# Antibody side chains at a helical site on Cox17

A phenylalanine at the end of a helix was the landmark of this site on Cox17, the cytochrome c oxidase copper chaperone from leotiomyceta. Beside it lay a leucine and a methionine, with charged residues on either side.

Target: MSWLFGSSSDKAAPAPAEPQTKPAQTDKPKPCCVCKDEKTARDDCMLFSKSDDPAKECQSMIDQYKTCMAGFGFKV

Starting antibody Fv: VH: QITLKESGPTLVKPTQTLTLTCTVSGFSLTSYWVHWIRQPPGKALEWLGVILFLGDADYNAAFMSRLTITKDNSKNQVVLTMNNMDPVDTATYYCARKGGSGGELLYWGQGTLVTVSS VL: DIQMTQSPSSLSASVGDRVTITCKASQDIYNYLAWYQQKPGKAPKLLIYDATSLQTGVPDRFSGSGYGTDFTFTISSLQPEDIATYFCQQASRLRMTFGQGTKLEIK

In silico complex, binder last:
Amino acid sequence: MSWLFGSSSDKAAPAPAEPQTKPAQTDKPKPCCVCKDEKTARDDCMLFSKSDDPAKECQSMIDQYKTCMAGFGFKV
Amino acid sequence: QITLKESGPTLVKPTQTLTLTCTVSGFSLTSYWVHWIRQPPGKALEWLGVILFLGDADYNAAFMSRLTITKDNSKNQVVLTMNNMDPVDTATYYCARKGGSGGELLYWGQGTLVTVSS
Amino acid sequence: DIQMTQSPSSLSASVGDRVTITCKASQDIYNYLAWYQQKPGKAPKLLIYDATSLQTGVPDRFSGSGYGTDFTFTISSLQPEDIATYFCQQASRLRMTFGQGTKLEIK
């Protein structure tokens, strides 16, 4: 389990990546491979939530991940 | 009452694409994730992946080149698609949801046996 | 990924015996370990979560212990209806992994 948000984010401007539902190309960043710290924070919040509405409890982590992914052109 | 139910073909030929649907009830796909797990006859359970509530998915690396998991929140359906089926993919396929804190799977579908043969 | 090593792979015991199954994680998973029972043709049934907590409706002859990487599942007095495969699962990560299972038979 990782609770650390210690990764430095030096992502100034997003690279021009187009939104895609499933990658058709292998030479551009994949959804699996960007925003890892933000994804880990969201996933851990959701995994360990005891709330009847985990998404509401974890909304800030969800929004942080969505914003990061949008910077790479991925719609989530 | 929380339920999950797998449906789809039970026989698939090698190289064909498998499509399975998990229909859920008693909870919202915008609030909980649904996992896919399979079990070859007489063998261990294998986690395939999870569909997250925003529509993104996370996959077992061993399957990610041929596995796609999607959902339709309004239909309460989660769909597994697996390309290029092989006889070694013969297994019972389950969808499941976590219970309390942590990733323990409290709610399971009944499972559907998919046989891959000529 | 966190590998779960379960032993033994099969076990034969008599009614009334104490049965012990072990599970070892390749990384610290704290207490996030689950134990399942699976009878032939059925979906797995959650017996124990958080390493030691008994799921509602599960008989108290079933128990679990451990923390960190080493975990133990015990049936204090084996009953005929306990014929099943038992397996552990690490529940500490979204990308879950399972032990290979222990097939329990009664002599």

Every structure and outcome here reflects a computer model's reading of the interface, and none was measured. H: and L: mark the antibody's heavy and light chains, each numbered sequentially, and unprefixed residues belong to Cox17. Each candidate was built on and compared with the best so far, the working design.

## The heavy-chain loops

The first candidate combined H:F53V in CDR-H2 with H:G102Y in CDR-H3, for a large predicted gain. The phenylalanine had rested against M46, A55 and I62, whereas valine kept only I62. The new tyrosine merely grazed S49, and the glycine's backbone hydrogen bond to L47 disappeared. Meanwhile, H:S31 gained hydrogen bonds to D53 and A55, and H:L54 reached Y65. A smaller residue at H:53 may have let its neighbours settle, though this pairing could not assign credit. Both changes were carried forward.

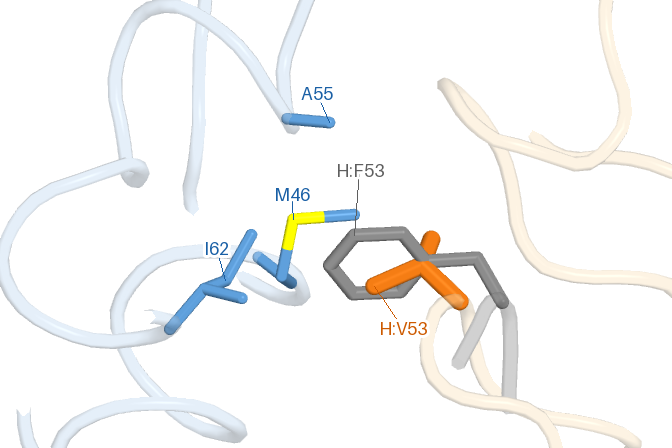
H:F53V near M46, A55 and I62, with the old side chain gray, the new one orange and target residues blue. Here and below, any dashes link polar atoms that lie close in one sampled model; only those that persist from model to model count as bonds in the text.

H:S101G in CDR-H3 left predicted affinity about level and was not kept. Serine had only brushed S49 and K50, and glycine stayed similarly peripheral, so the hydroxyl probably contributed little. The backbone bond between H:S31 and A55 was lost without evident cost.

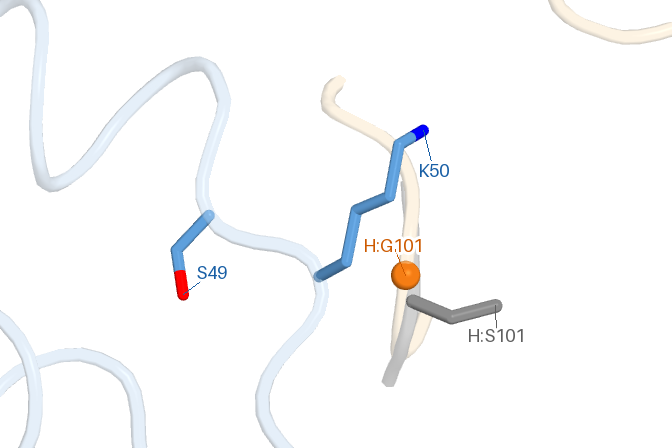
H:S101G beside target S49 and K50.

With H:S31Y in CDR-H1, predicted affinity fell. Serine had hydrogen-bonded to D53 and, backbone to backbone, to A55, while tyrosine simply lay against D53. A bulky ring seemed a poor substitute for close polar contact with a carboxylate.

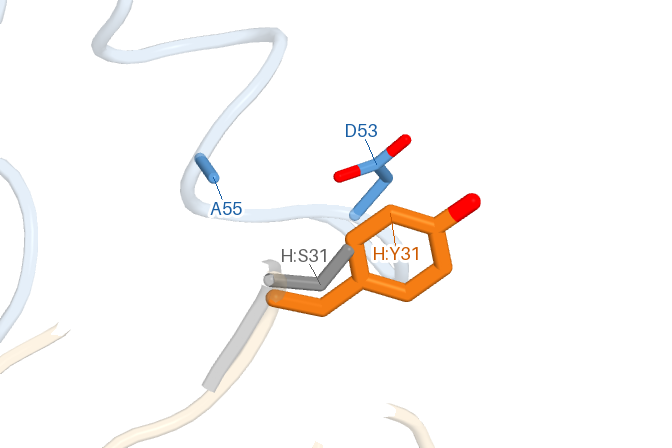
H:S31Y with target D53 and A55.

## The light-chain edge and CDR-H1

L:S92Y in CDR-L3 had an essentially neutral predicted effect and was set aside. Tyrosine turned a glancing approach to L47 and F48 into packing against F48. Aromatic rings often pair well, but the added contact brought no evident benefit.

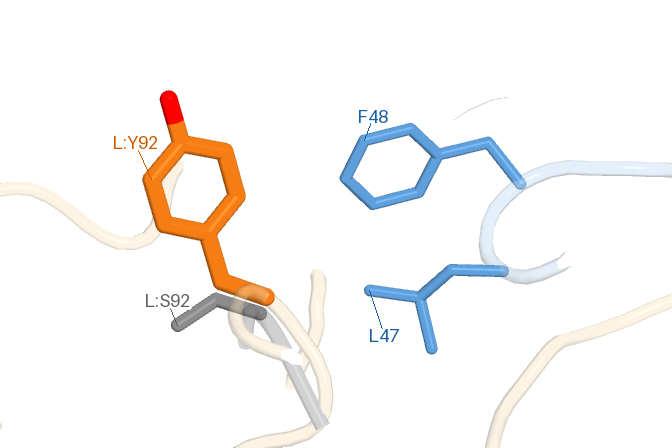
L:S92Y next to target L47 and F48.

Pairing H:S31L with L:Y32R in CDR-L1 was predicted to destabilize the complex severely. The antibody could not be placed reliably, leaving the new contacts unknown. Leucine lacked the serine's hydroxyl near D53, and arginine replaced a ring that had leaned on F48, but neither could be blamed alone.

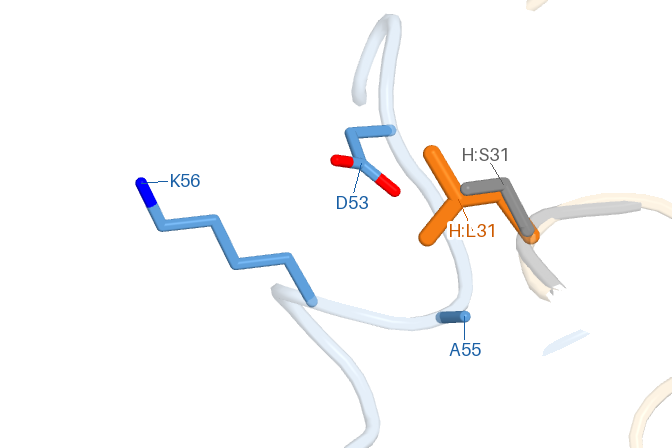
H:S31L laid onto the working design's pose, near target D53, A55 and K56.

L:R93P in CDR-L3 brought a large predicted loss. Arginine had made only faint contact with L47, which did not explain the result, and the variant had no dependable binding geometry. Proline may have distorted the loop by restricting its backbone.

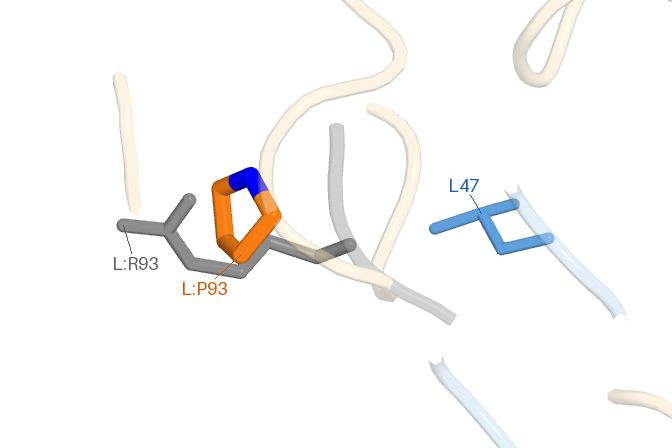
L:R93P beside target L47.

## CDR-H2 and the CDR3 loops

Predicted affinity fell sharply with H:V53Y. Valine had sat against I62, and no trustworthy arrangement emerged with tyrosine. Crowding was a plausible cause, consistent with the earlier gain when phenylalanine left this position.

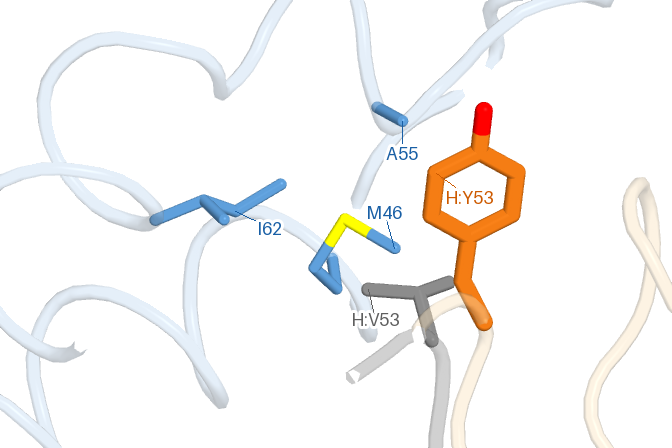
H:V53Y with target M46, A55 and I62.

For H:K98T in CDR-H3 together with L:A91M in CDR-L3, the predicted effect was strongly negative. Lysine had skirted M46, L47, S49 and P54, and alanine had skirted L47 and F48. Those light contacts did not explain the loss, and the new complex was too uncertain to interpret.

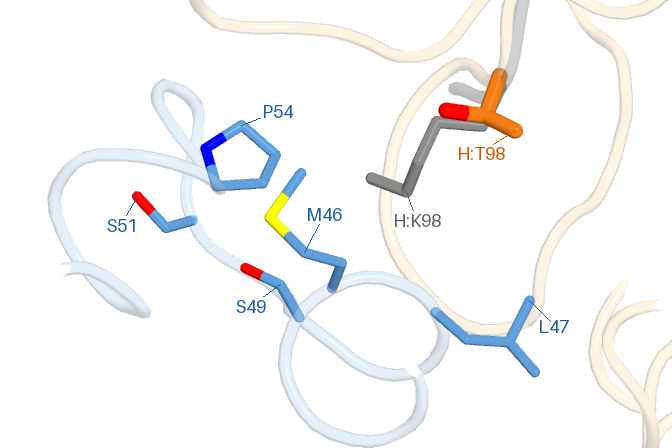
H:K98T laid onto the working design's pose, among target M46, L47, S49, S51 and P54.

H:V53Q with L:A91V produced a predicted loss. Glutamine kept I62 and added M46, but the backbone bond from H:S31 to A55 vanished. L:V91 remained as loosely engaged with L47 and F48 as alanine had been. A polar amide may have suited the greasy patch poorly, although either change could have been responsible.

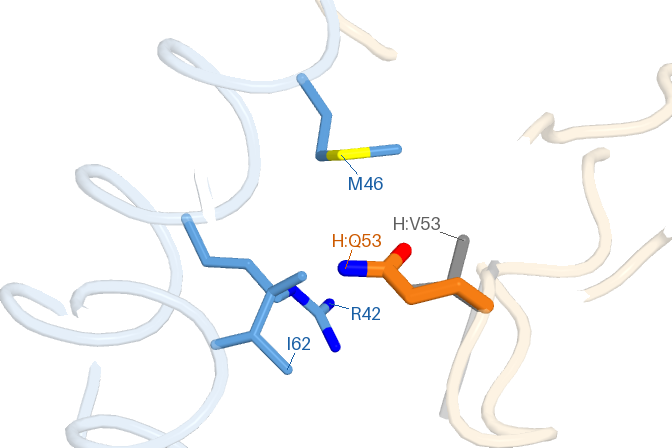
H:V53Q near target R42, M46 and I62.

Combining H:L54E in CDR-H2 with L:S92N made little difference to predicted affinity, and neither was retained. Leucine had covered I62, Y65, K66 and V76, whereas glutamate formed a salt bridge with R42. The antibody shifted, and H:D56 lost its own bridge to R42, suggesting an exchange of interactions with no net benefit. L:N92, like serine, only skimmed L47 and F48.

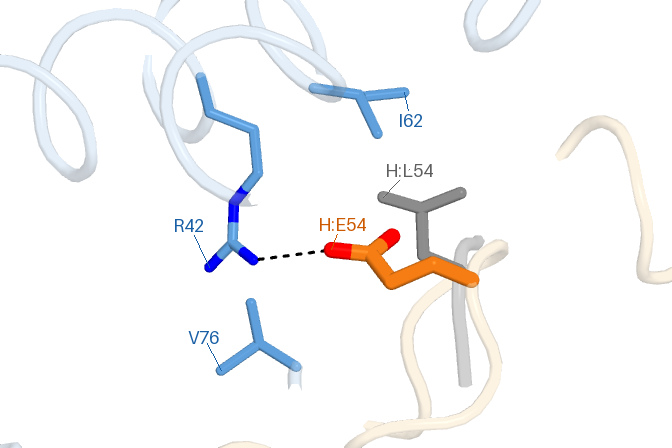
H:L54E with target R42, I62 and V76, the old binder laid onto the new pose.

## Along the helix and its adjoining loop

H:W33Y in CDR-H1 was predicted to stabilize the complex greatly and entered the working design. Tryptophan had lain across D43, M46 and L47. Tyrosine kept the packing with D43 and M46 while hydrogen-bonding to R42 and D43. Its hydroxyl, able to donate and accept, seemed well suited to this boundary between charged and nonpolar surface. The smaller ring may also have helped its neighbours: H:L52 now met R42, H:K98 met L47 and L:L94 met D43, although H:L54 lost K66.

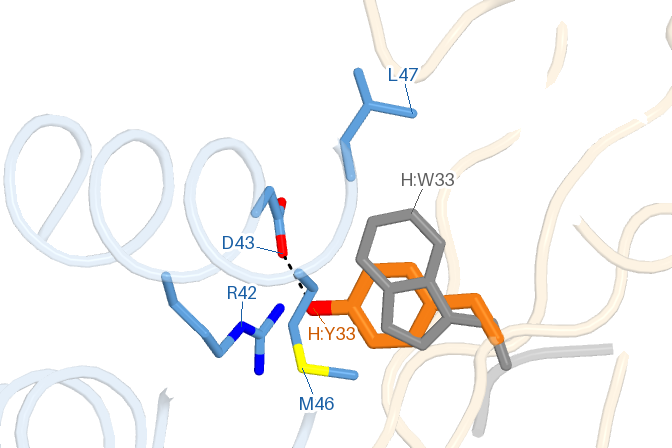
H:W33Y against target R42, D43, M46 and L47.

A large predicted loss followed H:G100Y plus H:G103Y in CDR-H3. Both glycines had scarcely met the target, whereas H:Y100 pressed against D52 and H:Y103 against L47 and F48. H:S101 lost its packing with K50. The contacts alone did not explain the drop, so the loop may have needed glycine's smallness or flexibility at one or both positions.

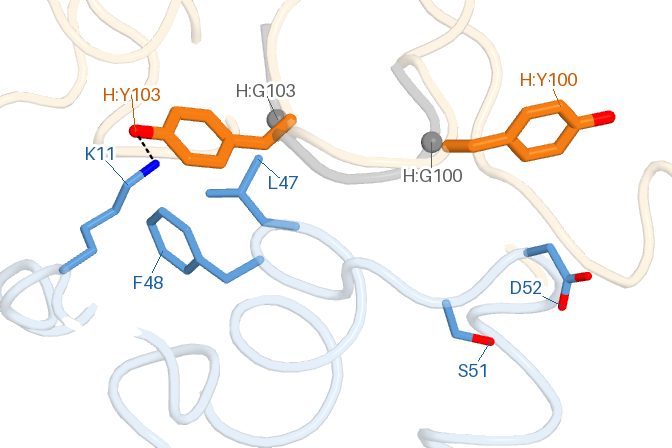
H:G100Y and H:G103Y near target L47, F48, S51 and D52, the old binder laid onto the new pose.

H:Y33T with H:L52R in CDR-H2 sent predicted affinity steeply down. No reliable placement was obtained. Threonine was probably too short to reproduce tyrosine's contacts with R42, D43 and M46, and arginine may have been repelled by R42, where leucine had rested. The two effects could not be separated.

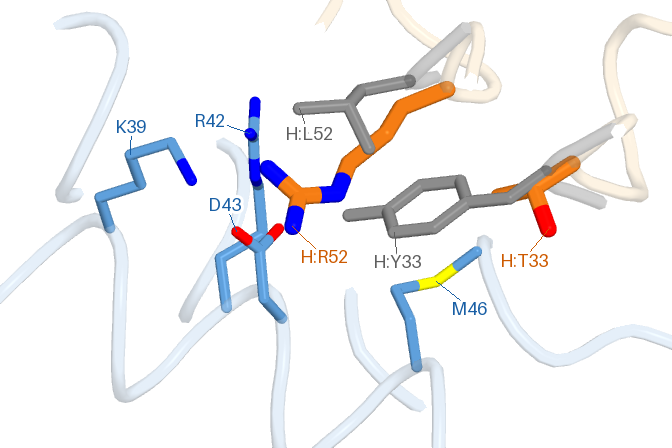
H:L52R and H:Y33T laid onto the working design's pose, near target K39, R42, D43 and M46.

H:V53Y, now tried alongside H:Y33, again had a strongly negative predicted effect. This time the ring could be placed, touching A55 as well as valine's partner I62. However, H:S31 lost its backbone bond to A55 and H:L52 parted from R42, supporting the idea that bulk here disturbed neighbouring contacts.

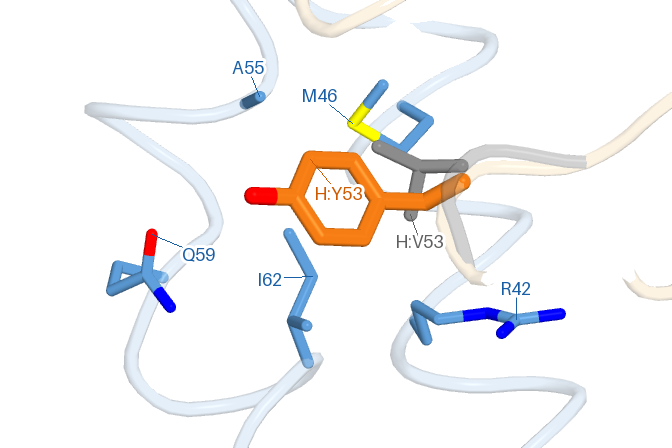
H:V53Y among target R42, M46, A55, Q59 and I62.

## Around R42, F48 and P54

Predicted affinity rose with H:L52S plus L:Y32R, and both were carried forward. Serine largely withdrew from R42, while arginine took over tyrosine's place against F48, perhaps through cation–π attraction. H:Y102 replaced H:S101 against K50, and H:Y33 lost its packing with D43 but kept the hydrogen bond. Neither change was isolated, but L:Y32R was evidently acceptable here, unlike its earlier combination with H:S31L.

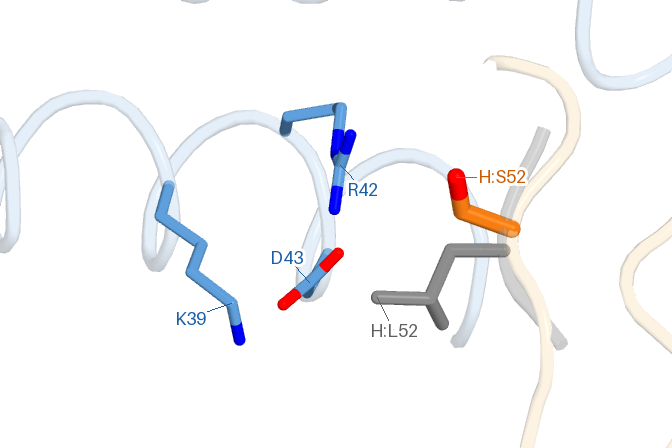
H:L52S beside target K39, R42 and D43.

H:Y32M in CDR-H1 with H:D56G in CDR-H2 was predicted to destabilize the complex. Methionine preserved the contact with P54 but could not make tyrosine's hydrogen bond to the D52 backbone. Glycine gave up the salt bridge to R42 and found no consistent partner. Either missing polar interaction could have accounted for the loss.

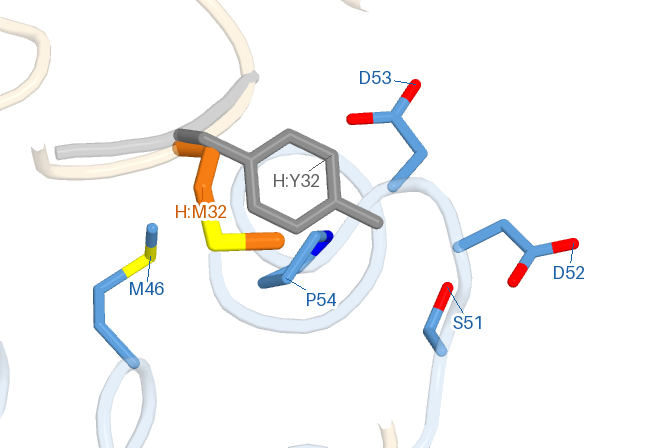
H:Y32M with target M46, S51, D52, D53 and P54.

The reversion H:Y102G yielded no clear predicted gain or loss, so tyrosine stayed. Its contacts with F48 and K50 gave way to faint ones with L47 and S49. That the ring was dispensable pointed to H:F53V as the likelier source of the first gain, although the background had since changed.

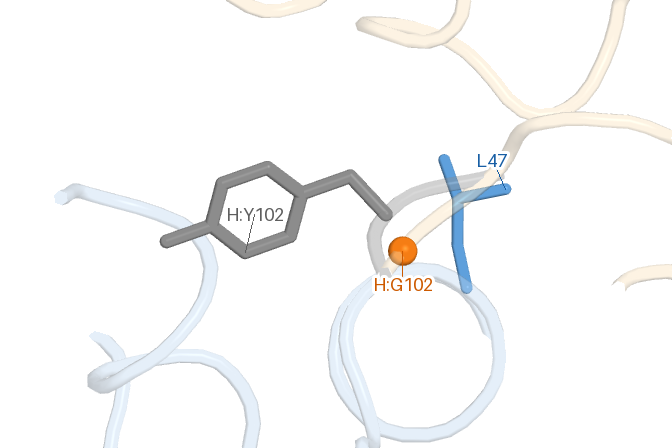
H:Y102G near target L47, the old binder laid onto the new pose.

With H:Y33F and L:L94V in CDR-L3, predicted affinity held about steady, and the working design stood. Phenylalanine kept M46 but lost the hydrogen bonds to R42 and D43. Valine retained D43 and added L47, while H:S52 gained a hydrogen bond to R42. These contacts may have compensated, or ring size may have mattered more than the hydroxyl.

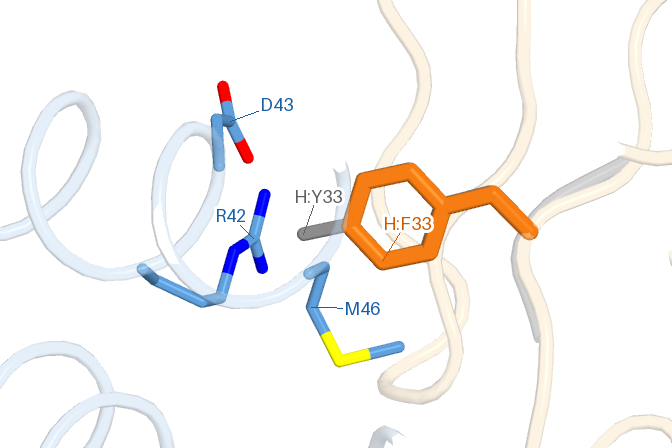
H:Y33F with target R42, D43 and M46, the old binder laid onto the new pose.

## The whole interface

The best design carried H:W33Y, H:L52S, H:F53V, H:G102Y and L:Y32R. It had a confidently modelled interface and represented a large predicted gain over the start.

Final sequence: VH: QITLKESGPTLVKPTQTLTLTCTVSGFSLTSYYVHWIRQPPGKALEWLGVISVLGDADYNAAFMSRLTITKDNSKNQVVLTMNNMDPVDTATYYCARKGGSYGELLYWGQGTLVTVSS VL: DIQMTQSPSSLSASVGDRVTITCKASQDIYNRLAWYQQKPGKAPKLLIYDATSLQTGVPDRFSGSGYGTDFTFTISSLQPEDIATYFCQQASRLRMTFGQGTKLEIK

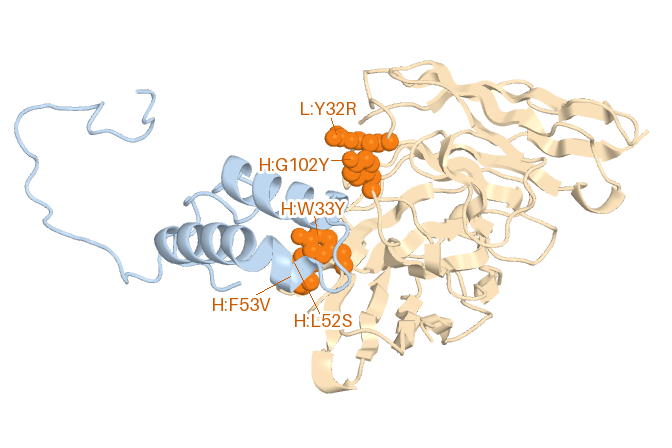
The final complex, with Cox17 pale blue, the antibody pale orange and side chains that differ from the start as orange spheres.

The predictions favored an interface carried mainly by CDR-H1 and CDR-H2. The clearest preferences were a single aromatic ring at H:33 over M46, compact valine at H:53 against I62, and small, polar serine at H:31 beside D53 and A55. Paired changes also supported keeping H:Y32 at D52 and P54, and an acidic partner such as H:D56 for R42. H:L54 covered the patch around I62, H:D58 paired with K39, and L:R32 lay against F48, though none was shown to be essential.

The predictions disfavored tyrosine at H:31 or H:53, proline at L:93, and bulky rings replacing both H:G100 and H:G103. Extra contact around F48 was not enough by itself, and side chains that left room for their neighbours' interactions generally fared better.